Biochemist: The target is a fungal SCP2 domain-containing protein, and the binder is an 87-residue minibinder.

Target sequence: MSVSVDGFKSSLAFSQLKVGIDGLSATEKQAMVKQTGAVFEFLVKNAAGAQQAWTLDLKNQAGLTLEKGEVTKEAGAKPDITISVKDEDFVALAQGKLNGQKAFMSGKIKVKGAVMLATSKYN

Starting binder: MFFKSKFKKKEKEIKKIVYILIQILLKIIARVLKKARKKPDSTTRERLLSIYNMLKSLFSALEDNEEAREEMKEILDEIKDLIEKIE

Here is the predicted structure of the unmutated complex.
């Protein structure tokens, strides 16, 4: 139930997102799954060198879910996209203190994988 | 390596992720704002501000389009005004 992990400042942002997601209706969640059809893994590294994953699942028909842990541990499935970031940078992004495009261009956010979304706007 | 073609490909994938996260956050903030009108509590302002700041960061990743930039500014300004009205 909780997605908070000791030692990770990002836990607050993920917990707030989890609460929000769990508050959405089944219809809203199913619509997002149908639109997206992808599994996103957030891989966060803290100042102590520890690494923690959070998985945002919009593919596997359980509805839209956010859980702590790697995809392979939870579902036996591979994520479509892995987003890697430092804990402090993720927090700065979540606080609006770090520009998202600039963070990507400077290498603070690393992306592995590709996804074909149902929306044609960004394919 | 003078061309940014490989960065542009990765930037396109980032924009897809950003768009989906924005849609999720917009749905969430609409529900939180509706609840705040009925029962404001001590954590509601902090939660709304956190979501607003996340949206602001995500919108910045899509700033390549002037029309989209103006629409995003209007959405962010409306959300900020609503947050400021919460006592």
């Amino acid at each position: 139930m909780s997605v908070s992990v000791d030692g990770f400042k990002s836990s607050l942002a993920f917990s707030q997102l989890k609460v929000g997601i769990d508050g959405l209706s089944a219809t809203e969640k199913q619509a997002m799954v149908k639109q997206t059809g992808a599994v996103f893994e957030f891989l966060v590294k803290n100042a102590a060198g520890a690494q923690q994953a959070w998985t945002l699942d919009l593919k596997n028909q359980a509805g839209l879910t956010l859980e702590k842990g790697e995809v392979t541990k939870e579902a036996g499935a591979k994520p479509d996209i892995t987003i890697s970031v430092k804990d402090e940078d993720f927090v700065a992004l979540a606080q609006g203190k770090l520009n998202g495009q600039k963070a990507f261009m400077s290498g603070k956010i690393k992306v592995k994988g590709a996804v074909m979304l149902a929306t044609s706007k960004y394919n | 390596m003078f061309f940014k073609s490989k960065f542009k490909k990765k930037e396109k994938e980032i924009k897809k992720i950003v768009y989906i996260l924005i849609q999720i956050l917009l749905k969430i903030i609409a529900r939180v704002l509706k609840k705040a009108r009925k029962k404001p509590d001590s954590t509601t302002r902090e939660r709304l501000l956190s979501i607003y700041n996340m949206l602001k960061s995500l919108f910045s990743a899509l700033e390549d389009n002037e029309e989209a930039r103006e629409e995003m500014k209007e959405i962010l300004d409306e959300i900020k005004d609503l947050i400021e009205k919460i006592e």

How does the starting design sit?

Structural biologist: Every structure and outcome here is a computed prediction, untested by experiment. The binder's first helix lays I14, I17, I20, L21 and I24 along a hydrophobic surface that includes the target's F40, F42, L56, L58, F104 and L117. Its E13 and K16 hydrogen-bond to the backbone of target V115. The second helix runs past the target's Q16 and the stretch from L93 to G100.

Biochemist: The first trial is A61L, in the second helix. What happens?

Structural biologist: The modelled interface improves. Alanine only grazes the target's G100 and Q101, whereas leucine rests against both and reaches F104, although binder K10 loses that ring. The added nonpolar contact may explain the gain in this design. This becomes the parent, the best design so far, against which new swaps are judged.

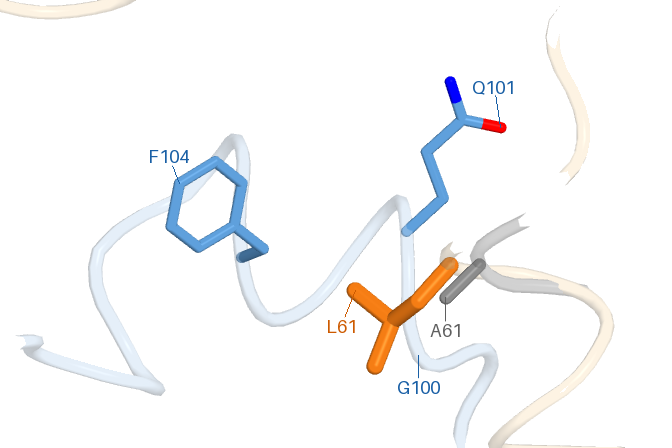
A61L beside target G100, Q101 and F104, with the old side chain gray, the new one orange and target residues blue. Dashes in these pictures mark polar contacts in a single prediction; the text counts only contacts that most of the models share.

Biochemist: What about I17T, in the first helix?

Structural biologist: It ranks about level, so the parent stays. Isoleucine touches the target's F40, F42 and I83, and threonine keeps the two rings but loses I83. Being branched at the same carbon, it may preserve enough of the shape.

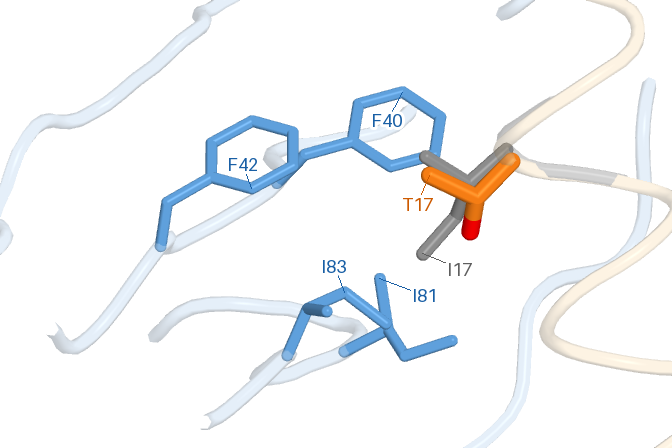
I17T with target F40, F42, I81 and I83.

Biochemist: And K15Q, two residues back?

Structural biologist: That scores far below the parent. Lysine lies against target Y122, while glutamine finds no lasting partner. Binder K16 also loses Y122, and binder K12 loses target N123. Lysine's long chain and positive charge both suit an aromatic ring, so the swap may loosen the hold on the target's tail.

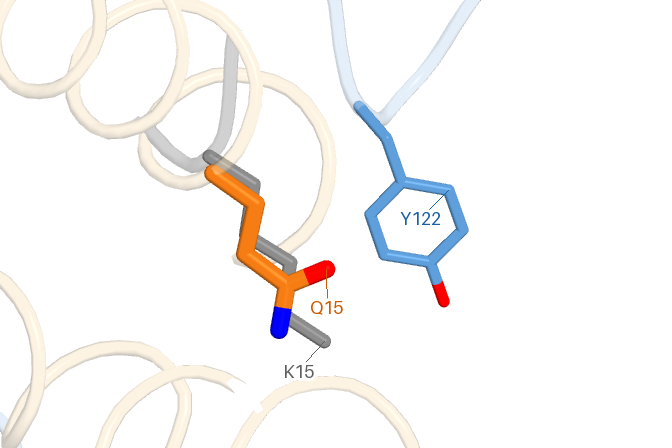
K15Q with target Y122.

Biochemist: Suppose I20T, S57G and L62I go in together.

Structural biologist: The modelled interface deteriorates sharply. In the first helix, I20 spans the target's M32, Q35, T36, F40, L58 and L117, and threonine retains only T36. In the second, glycine gives up serine's hydrogen bonds to the backbone of target L93 and L98, and I62 lacks leucine's contact with target Y122. Any of these losses could matter.

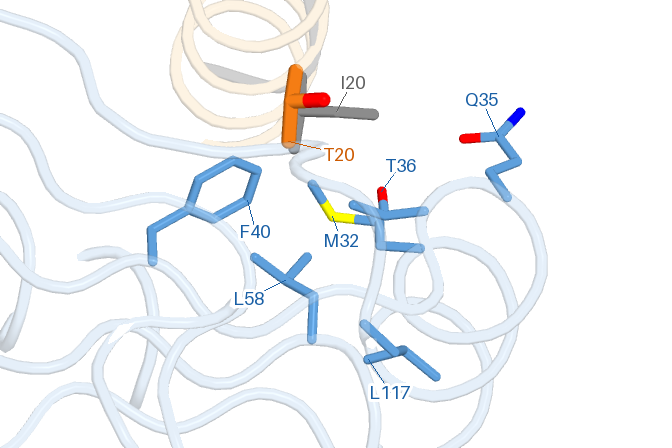
I20T with target M32, Q35, T36, F40, L58 and L117.

Biochemist: How does E13D fare, in the first helix?

Structural biologist: It ranks far worse. Glutamate lies against target A114 and hydrogen-bonds to the backbone of V115, but with aspartate the binder cannot be placed reliably. The charge is unchanged, so I suspect reach: a side chain one carbon shorter may miss that backbone.

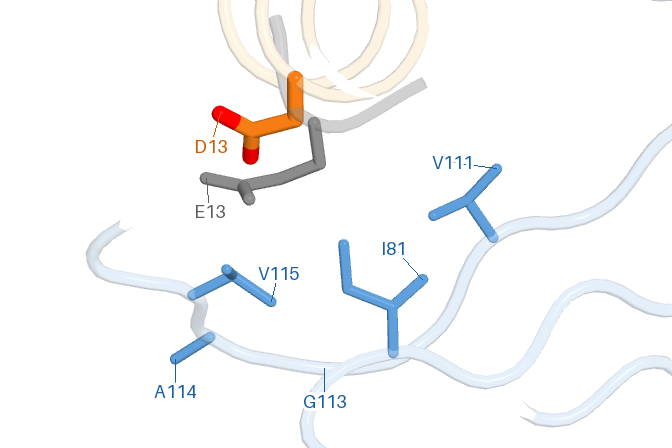
E13D with target I81, V111, G113, A114 and V115.

Biochemist: Next come E11L, I14L and R31K, all in the first helix.

Structural biologist: The predicted effect is positive, and all three pass into the new parent. L11 meets target F104 as glutamate did, with a nonpolar side chain better suited to the ring. L14 keeps the target's F104 and V111 and trades I83 for I109. K31 preserves the salt bridge to target E28 and adds contact with G23. Binder L61, meanwhile, loses F104. A better fit around that ring is plausible, but no single swap can take the credit.

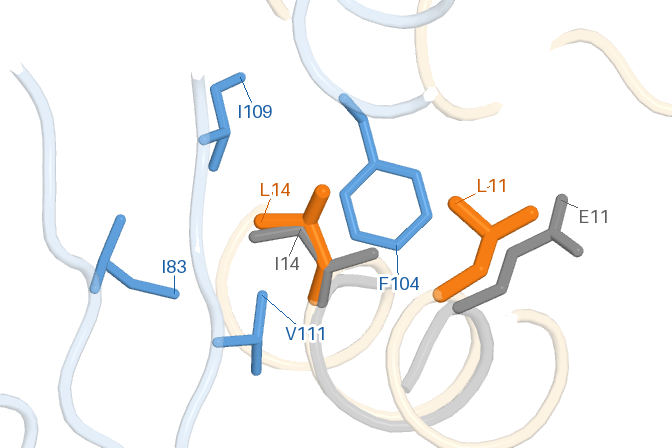
I14L and E11L with target I83, F104, I109 and V111.

Biochemist: What do K16L, Y19F and L25F do along that helix?

Structural biologist: They score far below the parent, with no dependable binding position to inspect. In the parent, K16 bonds to the backbone of target V115 and touches L117, Y122 and N123. Y19 also leans on target Y122, while L25 only brushes target L17. Leucine's side chain cannot supply lysine's hydrogen bond, which makes K16L a suspect, though the lost hydroxyl at 19 or added bulk at 25 could contribute.

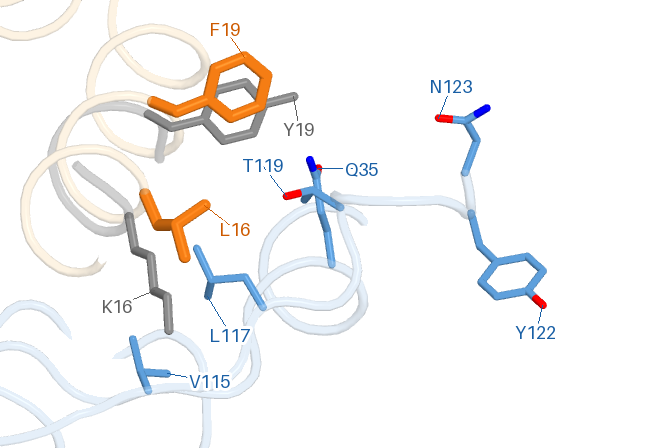
K16L and Y19F with target Q35, V115, L117, T119, Y122 and N123.

Biochemist: And I17T combined with Q23R and S60G?

Structural biologist: The combination ranks worse. T17 keeps the target's F40, F42 and I83 this time. Further along the first helix, R23 exchanges glutamine's contact with target M32 for a hydrogen bond to Q35, and binder I20 loses M32 too. In the second helix, position 60 has only glancing contact before and after. Since I17T alone was neutral in the previous parent, the other swaps look likelier causes.

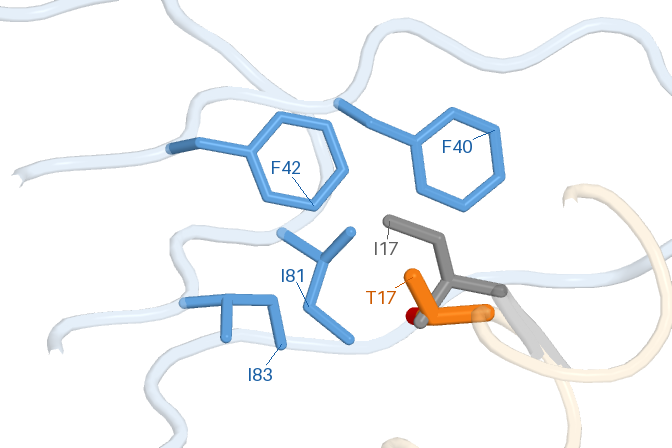
I17T with target F40, F42, I81 and I83.

Biochemist: What of I24K with L61Y, one in each helix?

Structural biologist: The predicted effect is strongly negative, and the binder's placement becomes uncertain. Binder I24 sits among the target's I21, L56 and L64, where burying a charge should be costly. Tyrosine might also crowd the target's G100 and Q101, where L61 rests. This trial cannot separate the two explanations.

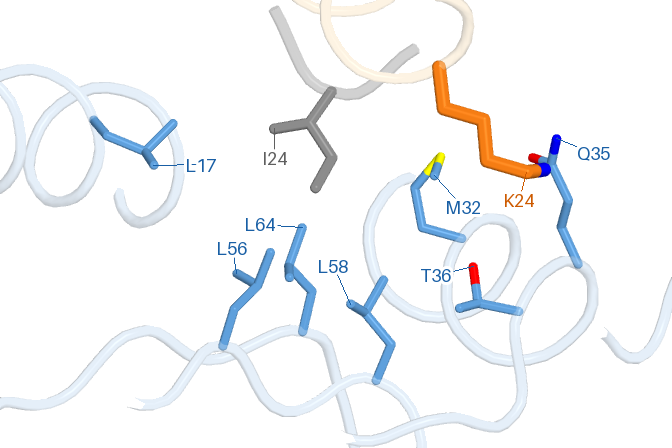
I24K, with the variant laid onto the earlier design's pose, near target L17, M32, Q35, T36, L56, L58 and L64.

Biochemist: How about F7M, E13T and R47S?

Structural biologist: The modelled interface deteriorates a great deal. Early in the first helix, methionine keeps target F104 but loses M105. T13 merely skims target A114 and its neighbours, without the bond to V115. In the second helix, position 47 is marginal with either residue. As with aspartate, a short side chain at 13 may be the trouble, though here it is not isolated.

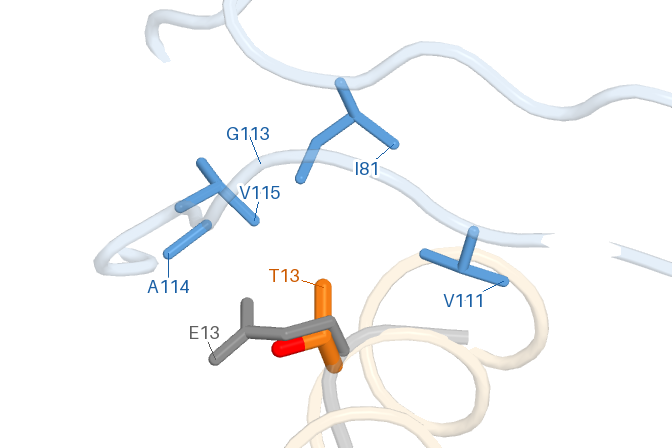
E13T with target I81, V111, G113, A114 and V115.

Biochemist: Then K10D and I51W?

Structural biologist: This pair scores above the parent and is carried forward. In the second helix, I51 has no persistent contact, whereas tryptophan lies against the target's Q16 and G20 and hydrogen-bonds to the Q16 backbone. Glycine leaves room on a helix surface, which may suit a broad ring. In the first helix, D10 keeps the target's F104 and V111 but lacks lysine's bond to the V111 backbone. Binder K9 and K31 gain bonds to the backbone of target G113 and G23, respectively. The gain belongs to the pair.

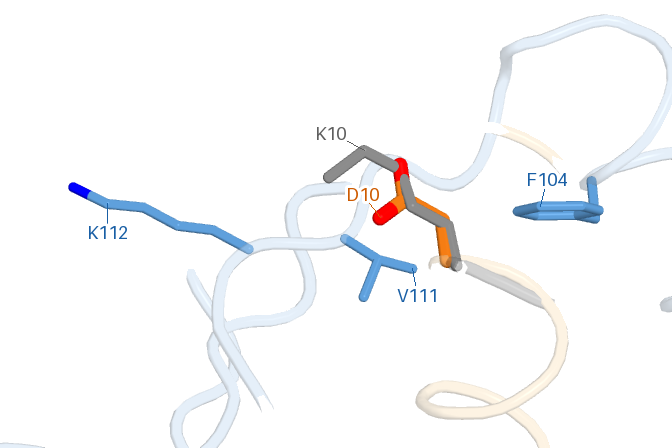
K10D with target F104, V111 and K112.

Biochemist: What happens with I20T, Q23R and S50A?

Structural biologist: They rank far worse. T20 keeps target L117 but loses T36, F40 and L58. R23 has no regular partner, where glutamine had faint contact with the target's M32 and Q35. In the second helix, A50 retains only a trace of serine's contact with target Q16. The binder settles differently, and its F7 leaves the target's F104 and M105.

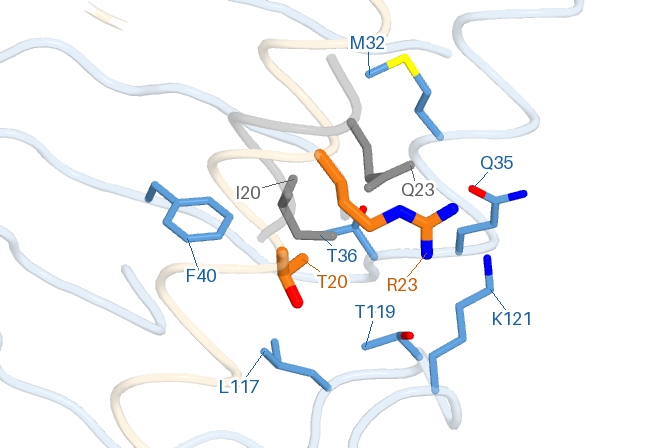
I20T and Q23R with target M32, Q35, T36, F40, L117, T119 and K121.

Biochemist: And I20T by itself?

Structural biologist: It scores below the parent, though less drastically. Threonine again holds only target L117, and the binder moves, pulling its F7 and D10 off target F104. This site seems to need isoleucine's nonpolar bulk. The larger drop in the previous trial suggests that Q23R, S50A or both add a cost.

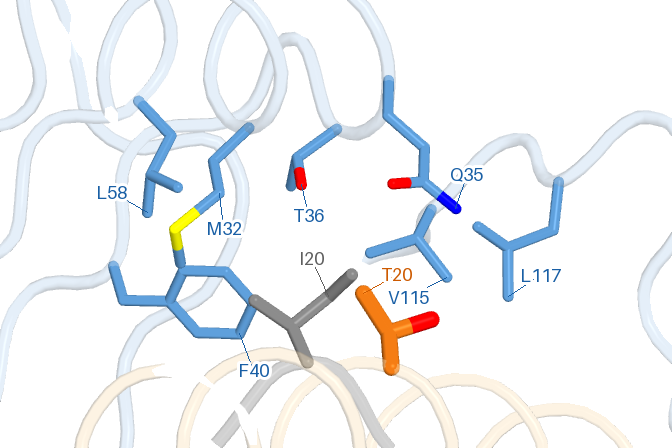
I20T with target M32, Q35, T36, F40, L58, V115 and L117.

Biochemist: What about F7I with L61S?

Structural biologist: The predicted effect is about neutral, and the parent stays. I7 touches the target's F104 and M105 just as phenylalanine does. S61 keeps target G100 but loses Q101. Despite the earlier gain from A61L, leucine appears dispensable in this setting, perhaps because it no longer reaches target F104, although F7I could be masking a cost.

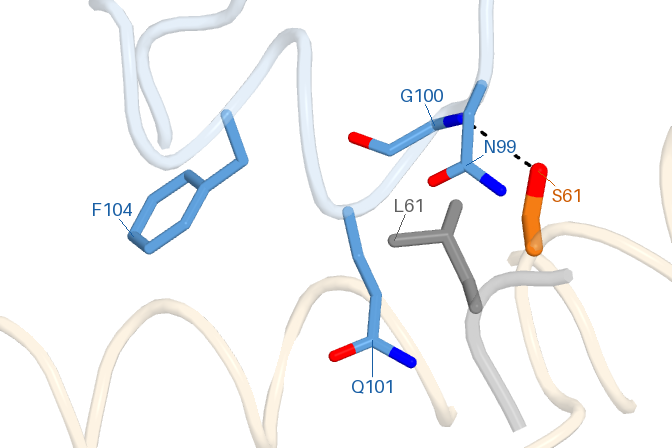
L61S with target N99, G100, Q101 and F104.

Biochemist: And S60G alone, in the second helix?

Structural biologist: The modelled interface is essentially unchanged, so the swap is not kept. In this parent, serine hydrogen-bonds to the backbone of target G100, while glycine just brushes N99 and Q101. That bond apparently adds little, perhaps because water can replace it.

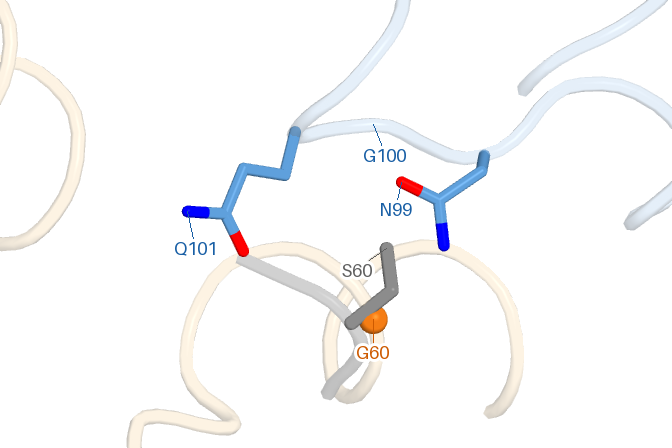
S60G with target N99, G100 and Q101.

Biochemist: How do I17F, Y19I and S57H fare?

Structural biologist: They rank worse than the parent. F17 keeps the target's F40, F42 and I83, but nearby binder L21 loses target F42 and L56, possibly through crowding. I19 drops tyrosine's contact with target Y122. H57 replaces serine's bonds to the backbone of target L93 and L98 with one to A94, and lies against Q95 and G96. The cost cannot be assigned to one swap.

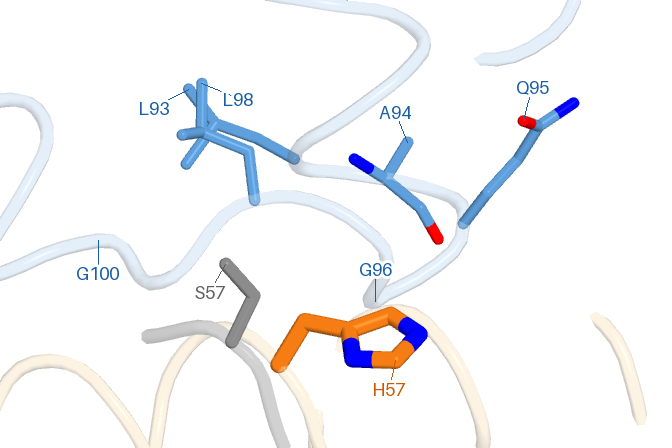
S57H with target L93, A94, Q95, G96, L98 and G100.

Biochemist: And I20F with W51R?

Structural biologist: The predicted effect is heavily negative, with no trustworthy arrangement of the complex. Phenylalanine may be too large for the space I20 fills among the target's T36, F40, L58 and L117. Arginine also removes the tryptophan ring that covers the target's Q16 and G20. Either could be responsible.

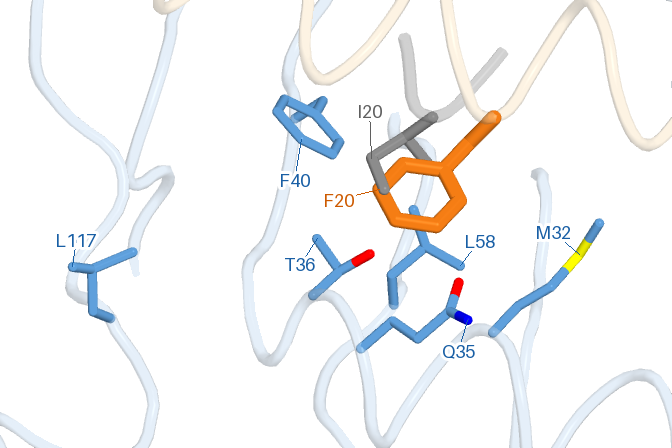
I20F with target M32, Q35, T36, F40, L58 and L117.

Biochemist: Which design comes out best overall?

Structural biologist: The one carrying K10D, E11L, I14L, R31K, I51W and A61L. It ranks far better than the start, and its interface is predicted with confidence.

Final binder: MFFKSKFKKDLKELKKIVYILIQILLKIIAKVLKKARKKPDSTTRERLLSWYNMLKSLFSLLEDNEEAREEMKEILDEIKDLIEKIE

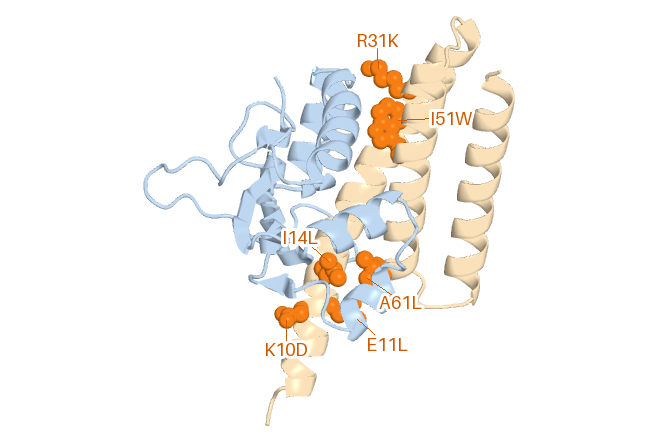
The whole final complex, with the target pale blue, the binder pale orange and side chains that differ from the start as orange spheres.

Biochemist: So what does this target want from a binder?

Structural biologist: The predictions favor a nonpolar face on the first helix, with binder positions 7, 11 and 14 around target F104, and 17, 20, 21 and 24 along the adjoining hydrophobic surface. Isoleucine is preferred at 20, while 17 tolerates threonine. They also favor long polar side chains: E13 and K16 reaching the backbone of target V115, and lysine at 15, although its contact with target Y122 is not evident in the final model.

On the second helix, the best design has tryptophan at 51 over target G20 and serine at 57 against the target's backbone, though neither is tested alone. Position 60 is forgiving, and 61 accepts serine alongside F7I.

The clearest swaps to avoid are E13D, K15Q and I20T, each of which ranks worse by itself. Leucine at 16, phenylalanine at 20, arginine at 23 and lysine at 24 also look unfavorable, but that evidence comes only from combinations.